# Changes to a minibinder against a DUF1697 domain-containing protein

The target was a DUF1697 domain-containing protein: MTTRIAFLRAVNVGKRRVTSDQLRAVCEDLGYADVGTYINSGNAHFETTGSRASIEQAMGEALEKELGFECTTFVRTLTELKKALSAKPFDVADGDTYFITFLKDPPTAAQKSALEGLSGDIDTLVVLGRDVHWRMHGTSMESALTKRHWEKILGPLSSTSRNTTMLTKLAARLG

The starting minibinder was: VEEIYDDEGEEFTYVLADTFPGYKGNFDNIDEKFKDLKKEALEKIKEKYDLSEEELKEQEEIFEVVFQNYVIDIKIQ

This is the structural model for those sequences.
């Protein structure tokens, strides 16, 4: 059994409503232990066995059945999350915003080059493994990147993003 | 000892989703609306849990994080 964190793509946007109770119940019905949610209903953590891919598939299927819409899910172990947070591939100044974008699969060399090529005056992207490190000068409002930028390179439903301040608090909570 | 972000925090997220259901061009009021919603939620949480100023500042950071995540969600989702 190891600690896993599940990040749900695009929940609580528009009509894609998920409650913390629904997320907890889905995880418990899948047989995961020590189930919790964090900050909002887009993030779950639990103890289980199995591969990242098997957990992501089981969660996605169970969530879609419960919610009535596709709910693509991205899973990391606590160890993987801590490693990603420690990488810090660039300096983050006061006033900057720093996200990690979680991918299903490691990008191809062409996809990595294209993603890092989205970097500009405001946005800096560095691909490490199956994670994209994304620094923004200013708030997330200032970013020049949109859905089309990401989907053109990765296709639909291929990523979800979280602020590293949240991820750091979550990792510290889990231990 | 624990983060307090509770039912008022979840409601804050739901109000953002109802008010700005997707990235369809107009962000003119999102910053101002966020500030108003954050202030309202924090006042309720402060009263409900009798928070110190330090505890309230910690909760404010959580609402800022939620807002930053929400903006990215509507821009790239």
């Amino acid at each position: 059994m190891t600690t896993r964190i599940a990040f749900l793509r695009a929940v609580n946007v528009g009509k894609r409503r998920v409650t913390s109770d629904q997320l907890r119940a889905v995880c418990e019905d899948l047989g995961y232990a020590d189930v919790g949610t964090y900050i909002n209903s887009g993030n779950a953590h639990f103890e289980t066995t199995g591969s990242r891919a098997s957990i992501e598939q089981a969660m996605g299927e169970a969530l879609e059945k419960e919610l009535g819409f596709e709910c693509t899910t991205f899973v990391r172990t606590l160890t993987e999350l801590k490693k990603a947070l420690s990488a810090k591939p660039f300096d983050v100044a006061d006033g900057d915003t720093y996200f990690i974008t979680f991918l299903k699969d490691p990008p191809t060399a062409a996809q990595k080059s294209a993603l890092e090529g989205l970097s500009g005056d405001i946005d800096t992207l560095v691909v490490l493994g199956r994670d994209v490190h994304w620094r923004m000068h200013g708030t997330s409002m200032e970013s020049a990147l949109t859905k089309r930028h990401w989907e053109k390179i990765l296709g639909p439903l291929s990523s979800t993003s979280r602020n590293t301040t949240m991820l750091t608090k979550l990792a510290a909570r889990l231990g | 000892v624990e983060e307090i972000y509770d039912d008022e925090g979840e409601e804050f997220t739901y109000v953002l989703a109802d008010t700005f259901p997707g990235y369809k061009g107009n962000f003119d009021n999102i910053d101002e609306k966020f500030k108003d919603l954050k202030k309202e939620a924090l006042e309720k949480i402060k009263e409900k849990y009798d928070l110190s100023e330090e505890e309230l500042k910690e909760q404010e950071e959580i609402f800022e994080v939620v807002f930053q995540n929400y903006v990215i969600d509507i821009k790239i989702q």

Every verdict on binding here came from assessing a predicted interface, so structures and outcomes alike were computed rather than measured.

## Y14→Q/Q68→L

For binding to the target, Y14→Q/Q68→L was predicted to be detrimental, and the starting design remained the template for further changes. In binder helix 1, Y14 had rested against target N12 and R17; glutamine hydrogen-bonded to both but packed only against R17. In helix 3, L68 kept a backbone hydrogen bond to target S140 and touched T139, but lost Q68's side-chain bonds to S140 and its contact with F99. Either change could have been responsible.

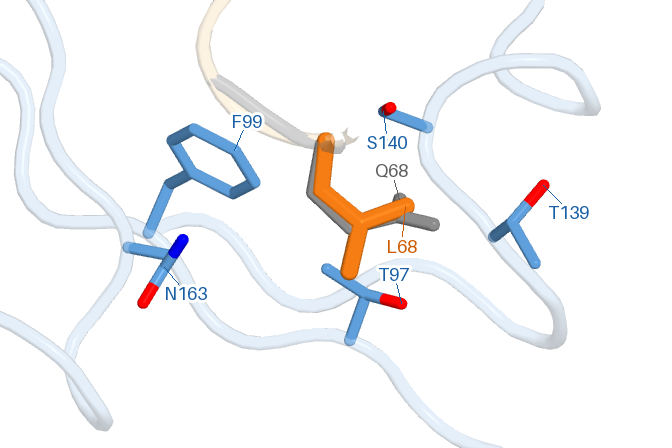
Q68→L near target F99, T139 and S140, with the old side chain gray, the new one orange and target residues blue. Only one of the repeated predictions is pictured each time, with dashes for its possible hydrogen bonds; the description keeps to bonds found in a majority of the models.

## Y14→H/Y70→L

It would seem from the models that Y14→H/Y70→L left affinity for the target lower. H14 still lay against target N12 and R17 and added hydrogen bonds, but L70 only grazed target V13, where Y70 had packed. Binder T13 also lost target N12. Contacts gained elsewhere apparently did not make up for removing the large tyrosine rings.

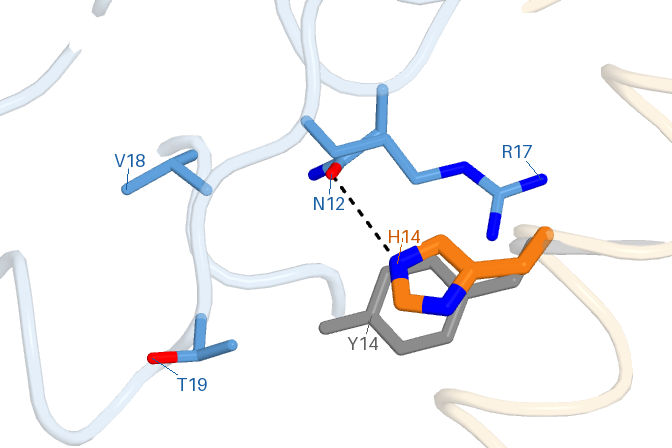
Y14→H beside target N12, R17, V18 and T19.

## I30→P/V71→I

I30→P/V71→I likely disfavored complex formation, by a large predicted margin. The contacts did not explain this: both new residues still touched target M141, and I71 kept S140 too. Proline may have strained binder helix 2, or the extra carbon at 71 may have crowded a close fit.

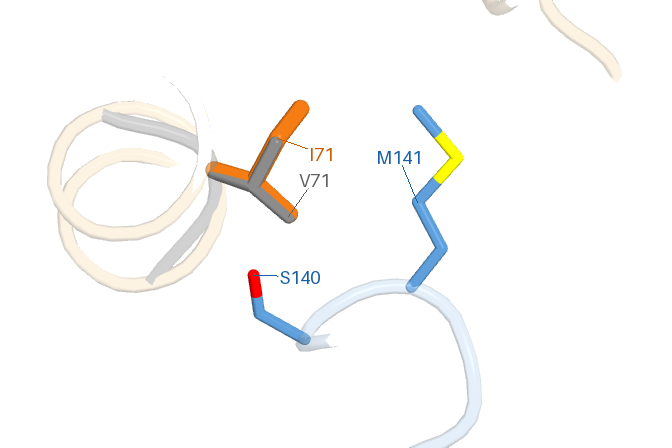
V71→I next to target S140 and M141.

## Q68→R/K75→H

I'd call Q68→R/K75→H a heavy loser for predicted binding, and the mutant could not be placed reliably on the target. In the template, Q68 hydrogen-bonded to target S140, while K75 reached the target backbone at S140, M141 and S143. Histidine probably lacked the reach of lysine's flexible, amine-tipped chain, and arginine may have been too bulky at 68.

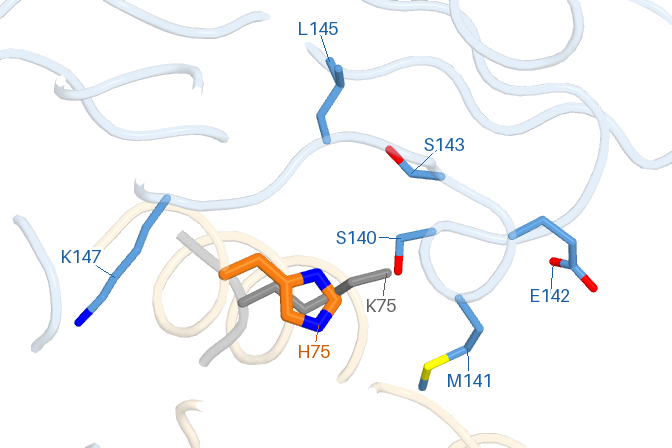
K75→H with target S140, M141, S143 and K147.

## N69→T/Y70→V

Mutant N69→T/Y70→V behaved in the models as a severely compromised binder, with no dependable pose. Binder N69 had hydrogen-bonded to the backbone of target N163, and Y70 had leaned on target V13. The replacements may have fallen short of those partners, and both branch at the β-carbon, which tends to destabilize a helix.

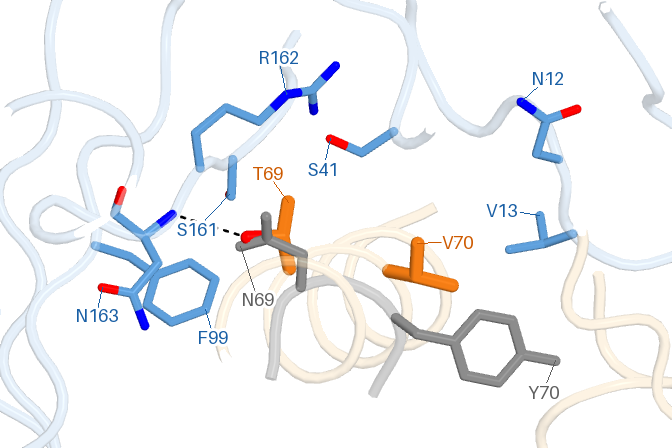
N69→T/Y70→V among target residues including V13, R162 and N163.

## P21→A/E61→V

What P21→A/E61→V did, basically, was sharply reduce predicted binding, leaving the pose uncertain. Binder E61 had packed against target T165 and K169 and formed a salt bridge with the lysine, which valine cannot do. P21, in a binder loop, only brushed target V13 and G14, though its rigidity may have helped shape that loop.

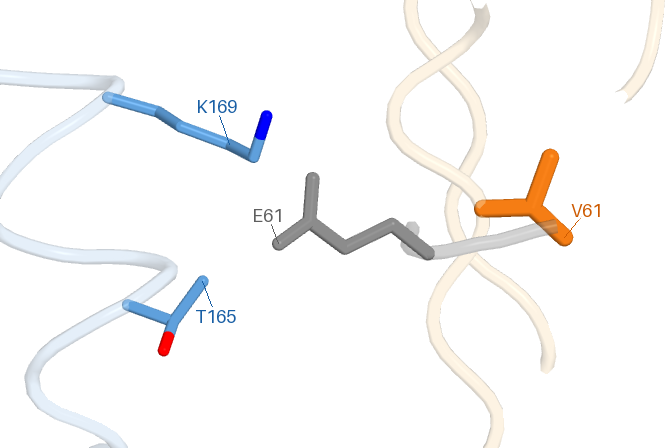
E61→V laid onto the template's pose, near target T165 and K169.

## E3→Q/Q68→P

For modelled binding, E3→Q/Q68→P was highly detrimental, and no convincing complex emerged. E3, in binder helix 1, had no consistent partner on the target, which made position 68 the likelier cause. Proline there would remove the side chain that met target F99 and S140 and, lacking a backbone NH, could kink helix 3.

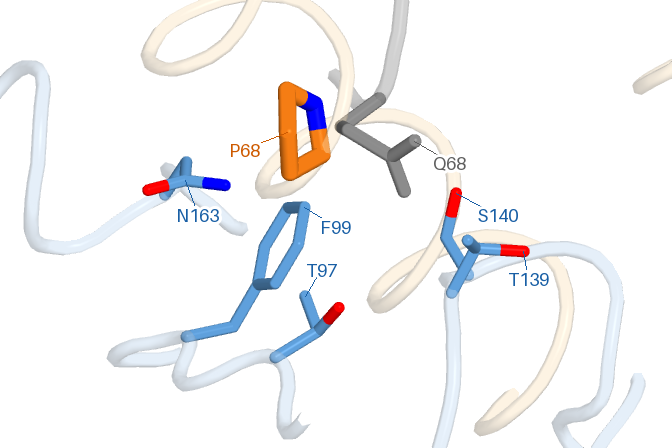
Q68→P superimposed on the template's pose, with target F99, T139 and S140.

## P21→I/I74→V

It would seem that P21→I/I74→V left predicted affinity far lower, with the binder's placement unresolved. The old contacts offered little explanation, since binder P21 only skimmed target V13 and G14, and I74, in helix 3, hardly reached V13. Both mutants lacking P21 fared badly, hinting at a structural role, although neither changed it alone.

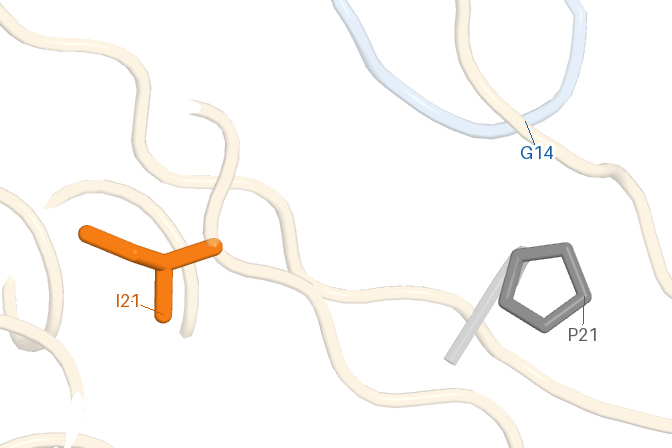
P21→I laid onto the template's pose beside target G14.

## I62→Y/Q68→T

By prediction, I62→Y/Q68→T likely disfavored complex formation strongly, and it gave no trustworthy pose. I62, in binder helix 3, had made a hydrophobic contact with target I39, where a larger, more polar tyrosine may have fitted poorly. Threonine at 68 was probably too short to reproduce glutamine's bonds to target S140.

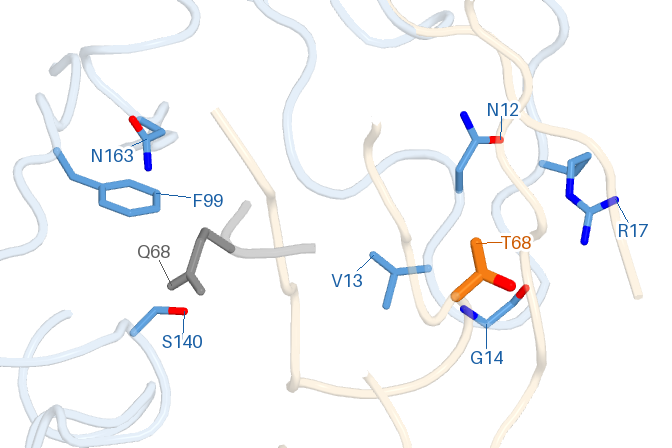
Q68→T overlaid on the template's pose, with target residues including F99, S140 and N163.

## E61→R/I72→P

I'd call E61→R/I72→P a loser by a wide margin for computed binding; the mutant had no well-defined position on the target. Arginine put a positive charge where E61 had paired with target K169. Binder I72 had nestled against target F99, W134, M136 and S140, so proline probably both uncovered a largely hydrophobic patch and distorted helix 3.

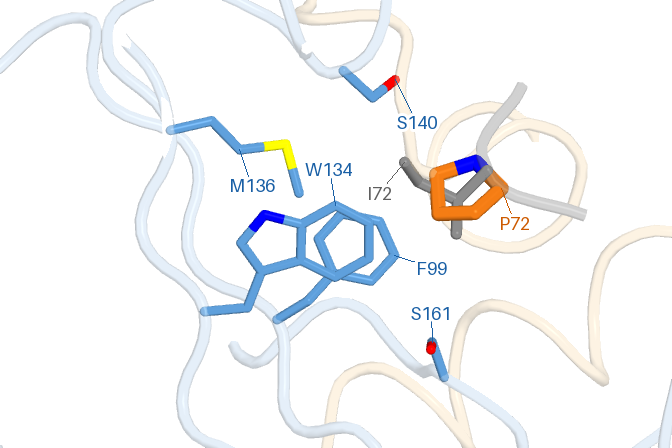
I72→P laid onto the template's pose, facing target F99, W134, M136 and S140.

## A17→M/I62→F

Mutant A17→M/I62→F behaved as a badly compromised binder in the prediction. In helix 1, M17 packed against target N12 and R17, which alanine had scarcely reached, but binder T13 lost N12. F62 lay on target K169 instead of I39, and binder E61 stopped packing against T165 and K169. The larger side chains seemed to gain contacts at their neighbors' expense.

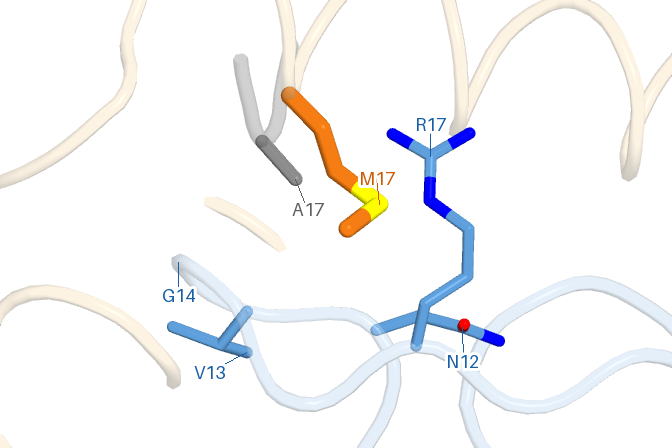
A17→M alongside target N12, V13, G14 and R17.

## I62→G/I76→T

Basically, I62→G/I76→T cut expected binding steeply, and no reliable pose remained. Glycine left no side chain to meet target I39 and may have loosened helix 3. Near the end of that helix, I76 had sat against target W134, T146 and W150, and a small, polar threonine was presumably a poor partner for the tryptophans.

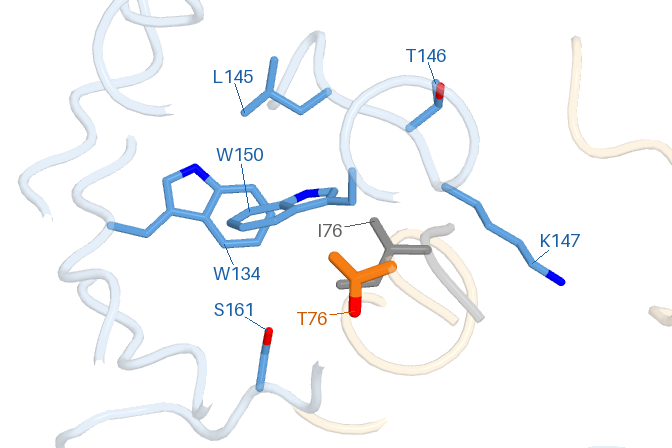
I76→T near target W134, L145, T146 and W150.

## V71→N/I72→V

For binding to the target, V71→N/I72→V was computed to be very detrimental, with the arrangement of the complex left in doubt. Asparagine introduced a polar amide where binder V71 had touched target S140 and M141, while valine shortened the side chain facing target F99, W134 and M136. Both plausibly weakened the same stretch of hydrophobic packing.

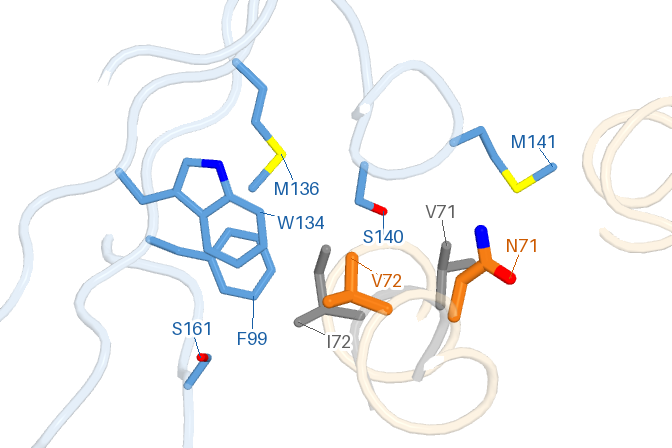
V71→N/I72→V placed on the template's pose, with target F99, W134, M136 and M141.

## D6→N/Q77→E

It would seem that D6→N/Q77→E left predicted affinity higher, and this mutant became the template. Binder D6 had made no lasting contact, whereas N6 packed against target Y38 and hydrogen-bonded to the backbone of T37 and I39, perhaps because an amide can donate hydrogen bonds that a carboxylate cannot.

At the binder's C-terminus, E77 kept Q77's packing against target R9 and A10 and traded a backbone bond to K147 for hydrogen bonds to T160 and the backbone of A10 and S161. Elsewhere, binder E58 gained a salt bridge to target K169, and binder I76 reached target L145.

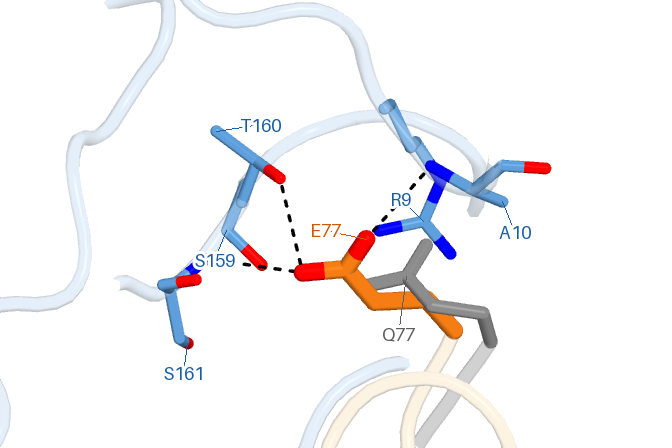
Q77→E with target R9, A10, T160 and S161.

## E61→K/Q68→S

E61→K/Q68→S likely disfavored complex formation, falling far below the new template in the prediction. Binder E61 had formed a salt bridge with target K169, and Q68 a backbone hydrogen bond with target S140. The pose shifted, and neither replacement held a stable contact. Repulsion between the lysines was a plausible cause, though the shorter side chain at 68 may have contributed.

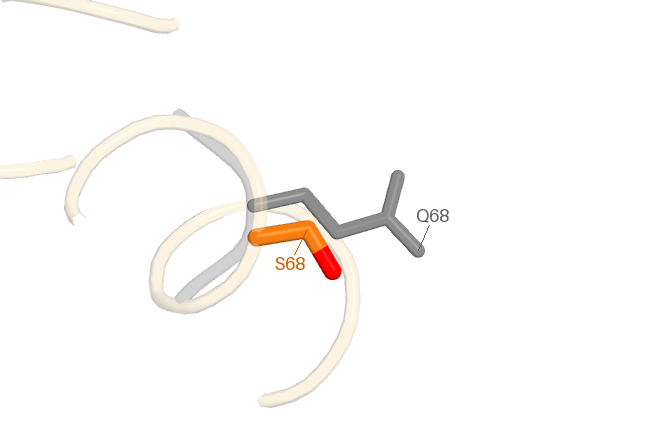
Q68→S with the template laid onto the mutant's pose and no target residue near enough to draw.

## V65→Y/I76→F

I'd call V65→Y/I76→F a big loser for modelled binding, with no credible pose to inspect. Binder V65 had fitted against target T165 and M166, and I76 against target W134, L145, T146 and W150. A rigid aromatic ring may have been too much for either site, however well phenylalanine's hydrophobicity matched the tryptophans.

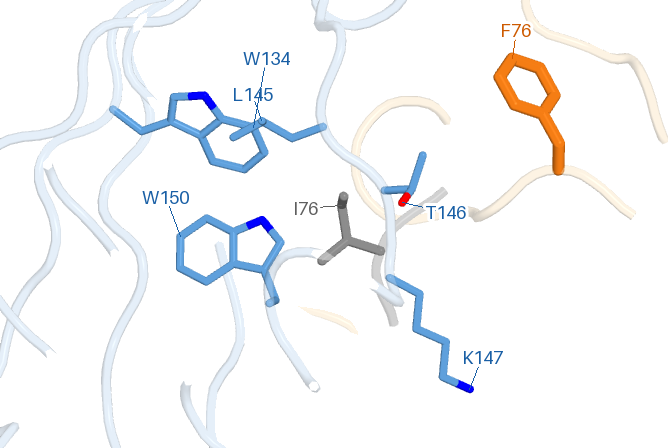
I76→F laid onto the template's pose, among target W134, L145, T146 and W150.

## E8→M/E77→Q

Mutant E8→M/E77→Q behaved in the models as a binder roughly equivalent to the template, which was retained. Position 8, in binder helix 1, made no persistent target contact as either residue. Restoring Q77 left it touching only target A10, without E77's hydrogen bonds, and binder I76 lost target L145. That this mattered so little pointed to N6 as the main source of the earlier gain, unless M8 was compensating.

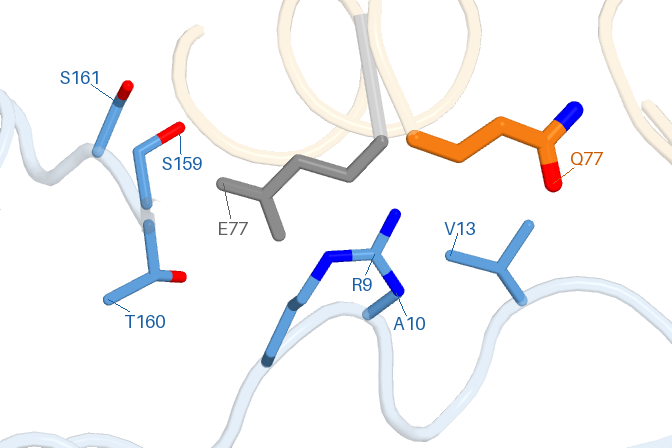
E77→Q beside target R9, A10, T160 and S161.

## F27→L/I76→M

What F27→L/I76→M did, basically, was boost predicted binding, and both changes were kept. In a binder loop, L27 settled against target M141, which F27 had only grazed. M76 retained target W134, T146 and W150, though not L145; its flexible, unbranched chain may have adapted well to the tryptophans.

Binder E10 also gained a hydrogen bond to the backbone of target S41. Binder E77 exchanged packing against target R9 for a salt bridge and lost its bonds to A10 and T160. Neither change could be credited alone.

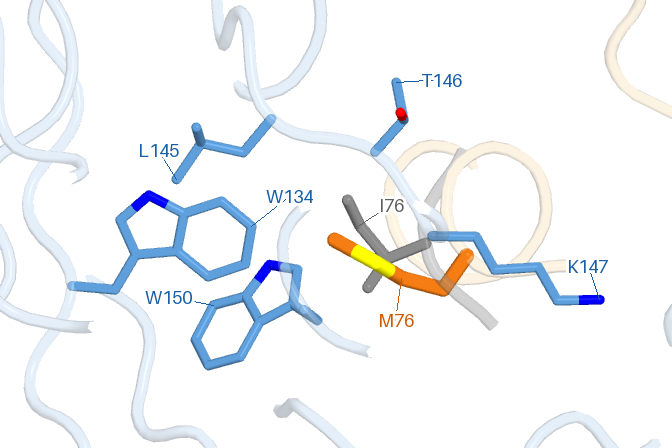
I76→M with target W134, L145, T146, K147 and W150.

## The final design and what the target wants

The best design carried D6→N/F27→L/I76→M/Q77→E, had a confidently modelled interface and was predicted to bind better than the start: VEEIYNDEGEEFTYVLADTFPGYKGNLDNIDEKFKDLKKEALEKIKEKYDLSEEELKEQEEIFEVVFQNYVIDIKME

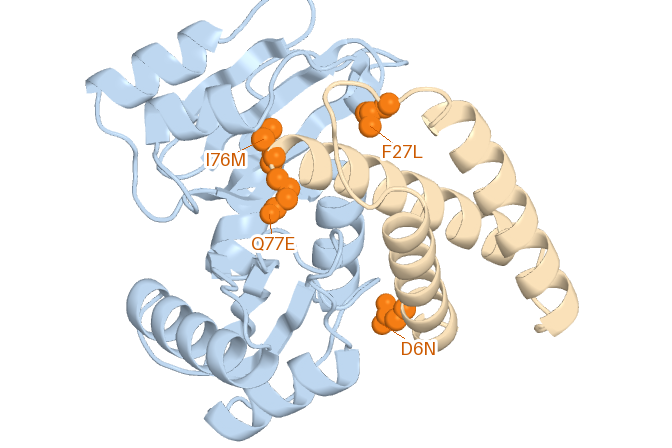
The whole final complex, with the target pale blue, the binder pale orange and the side chains of D6→N/F27→L/I76→M/Q77→E as orange spheres.

Because changes came in pairs, preferences at single positions remained inferences. Binder helix 3 carried most of the interface, and there the predictions favored medium-sized hydrophobic side chains: I62 on target I39, V65 on T165 and M166, V71 on M141, I72 on F99, W134 and M136, and M76 on W134 and W150. Among these they favored polar groups of the right reach, with binder Q68 at target S140, N69 at the N163 backbone and K75 at the backbone of S140, M141 and S143.

Beyond that, the models favored an amide at binder position 6 for the target strand from T37 to I39, aliphatic residues at 27 and 30 against target M141, and tyrosines at 14 and 70 against the target loop bearing N12, V13 and R17. Acidic side chains suited the target's basic residues, with binder D18 facing R17, E58 and E61 facing K169, and the seemingly more dispensable E77 facing R9.

The predictions argued against proline within the helices, positive charge at binder position 61, aromatic rings at 62, 65 or 76, smaller or more polar residues at the hydrophobic positions, and replacing P21 or Q68.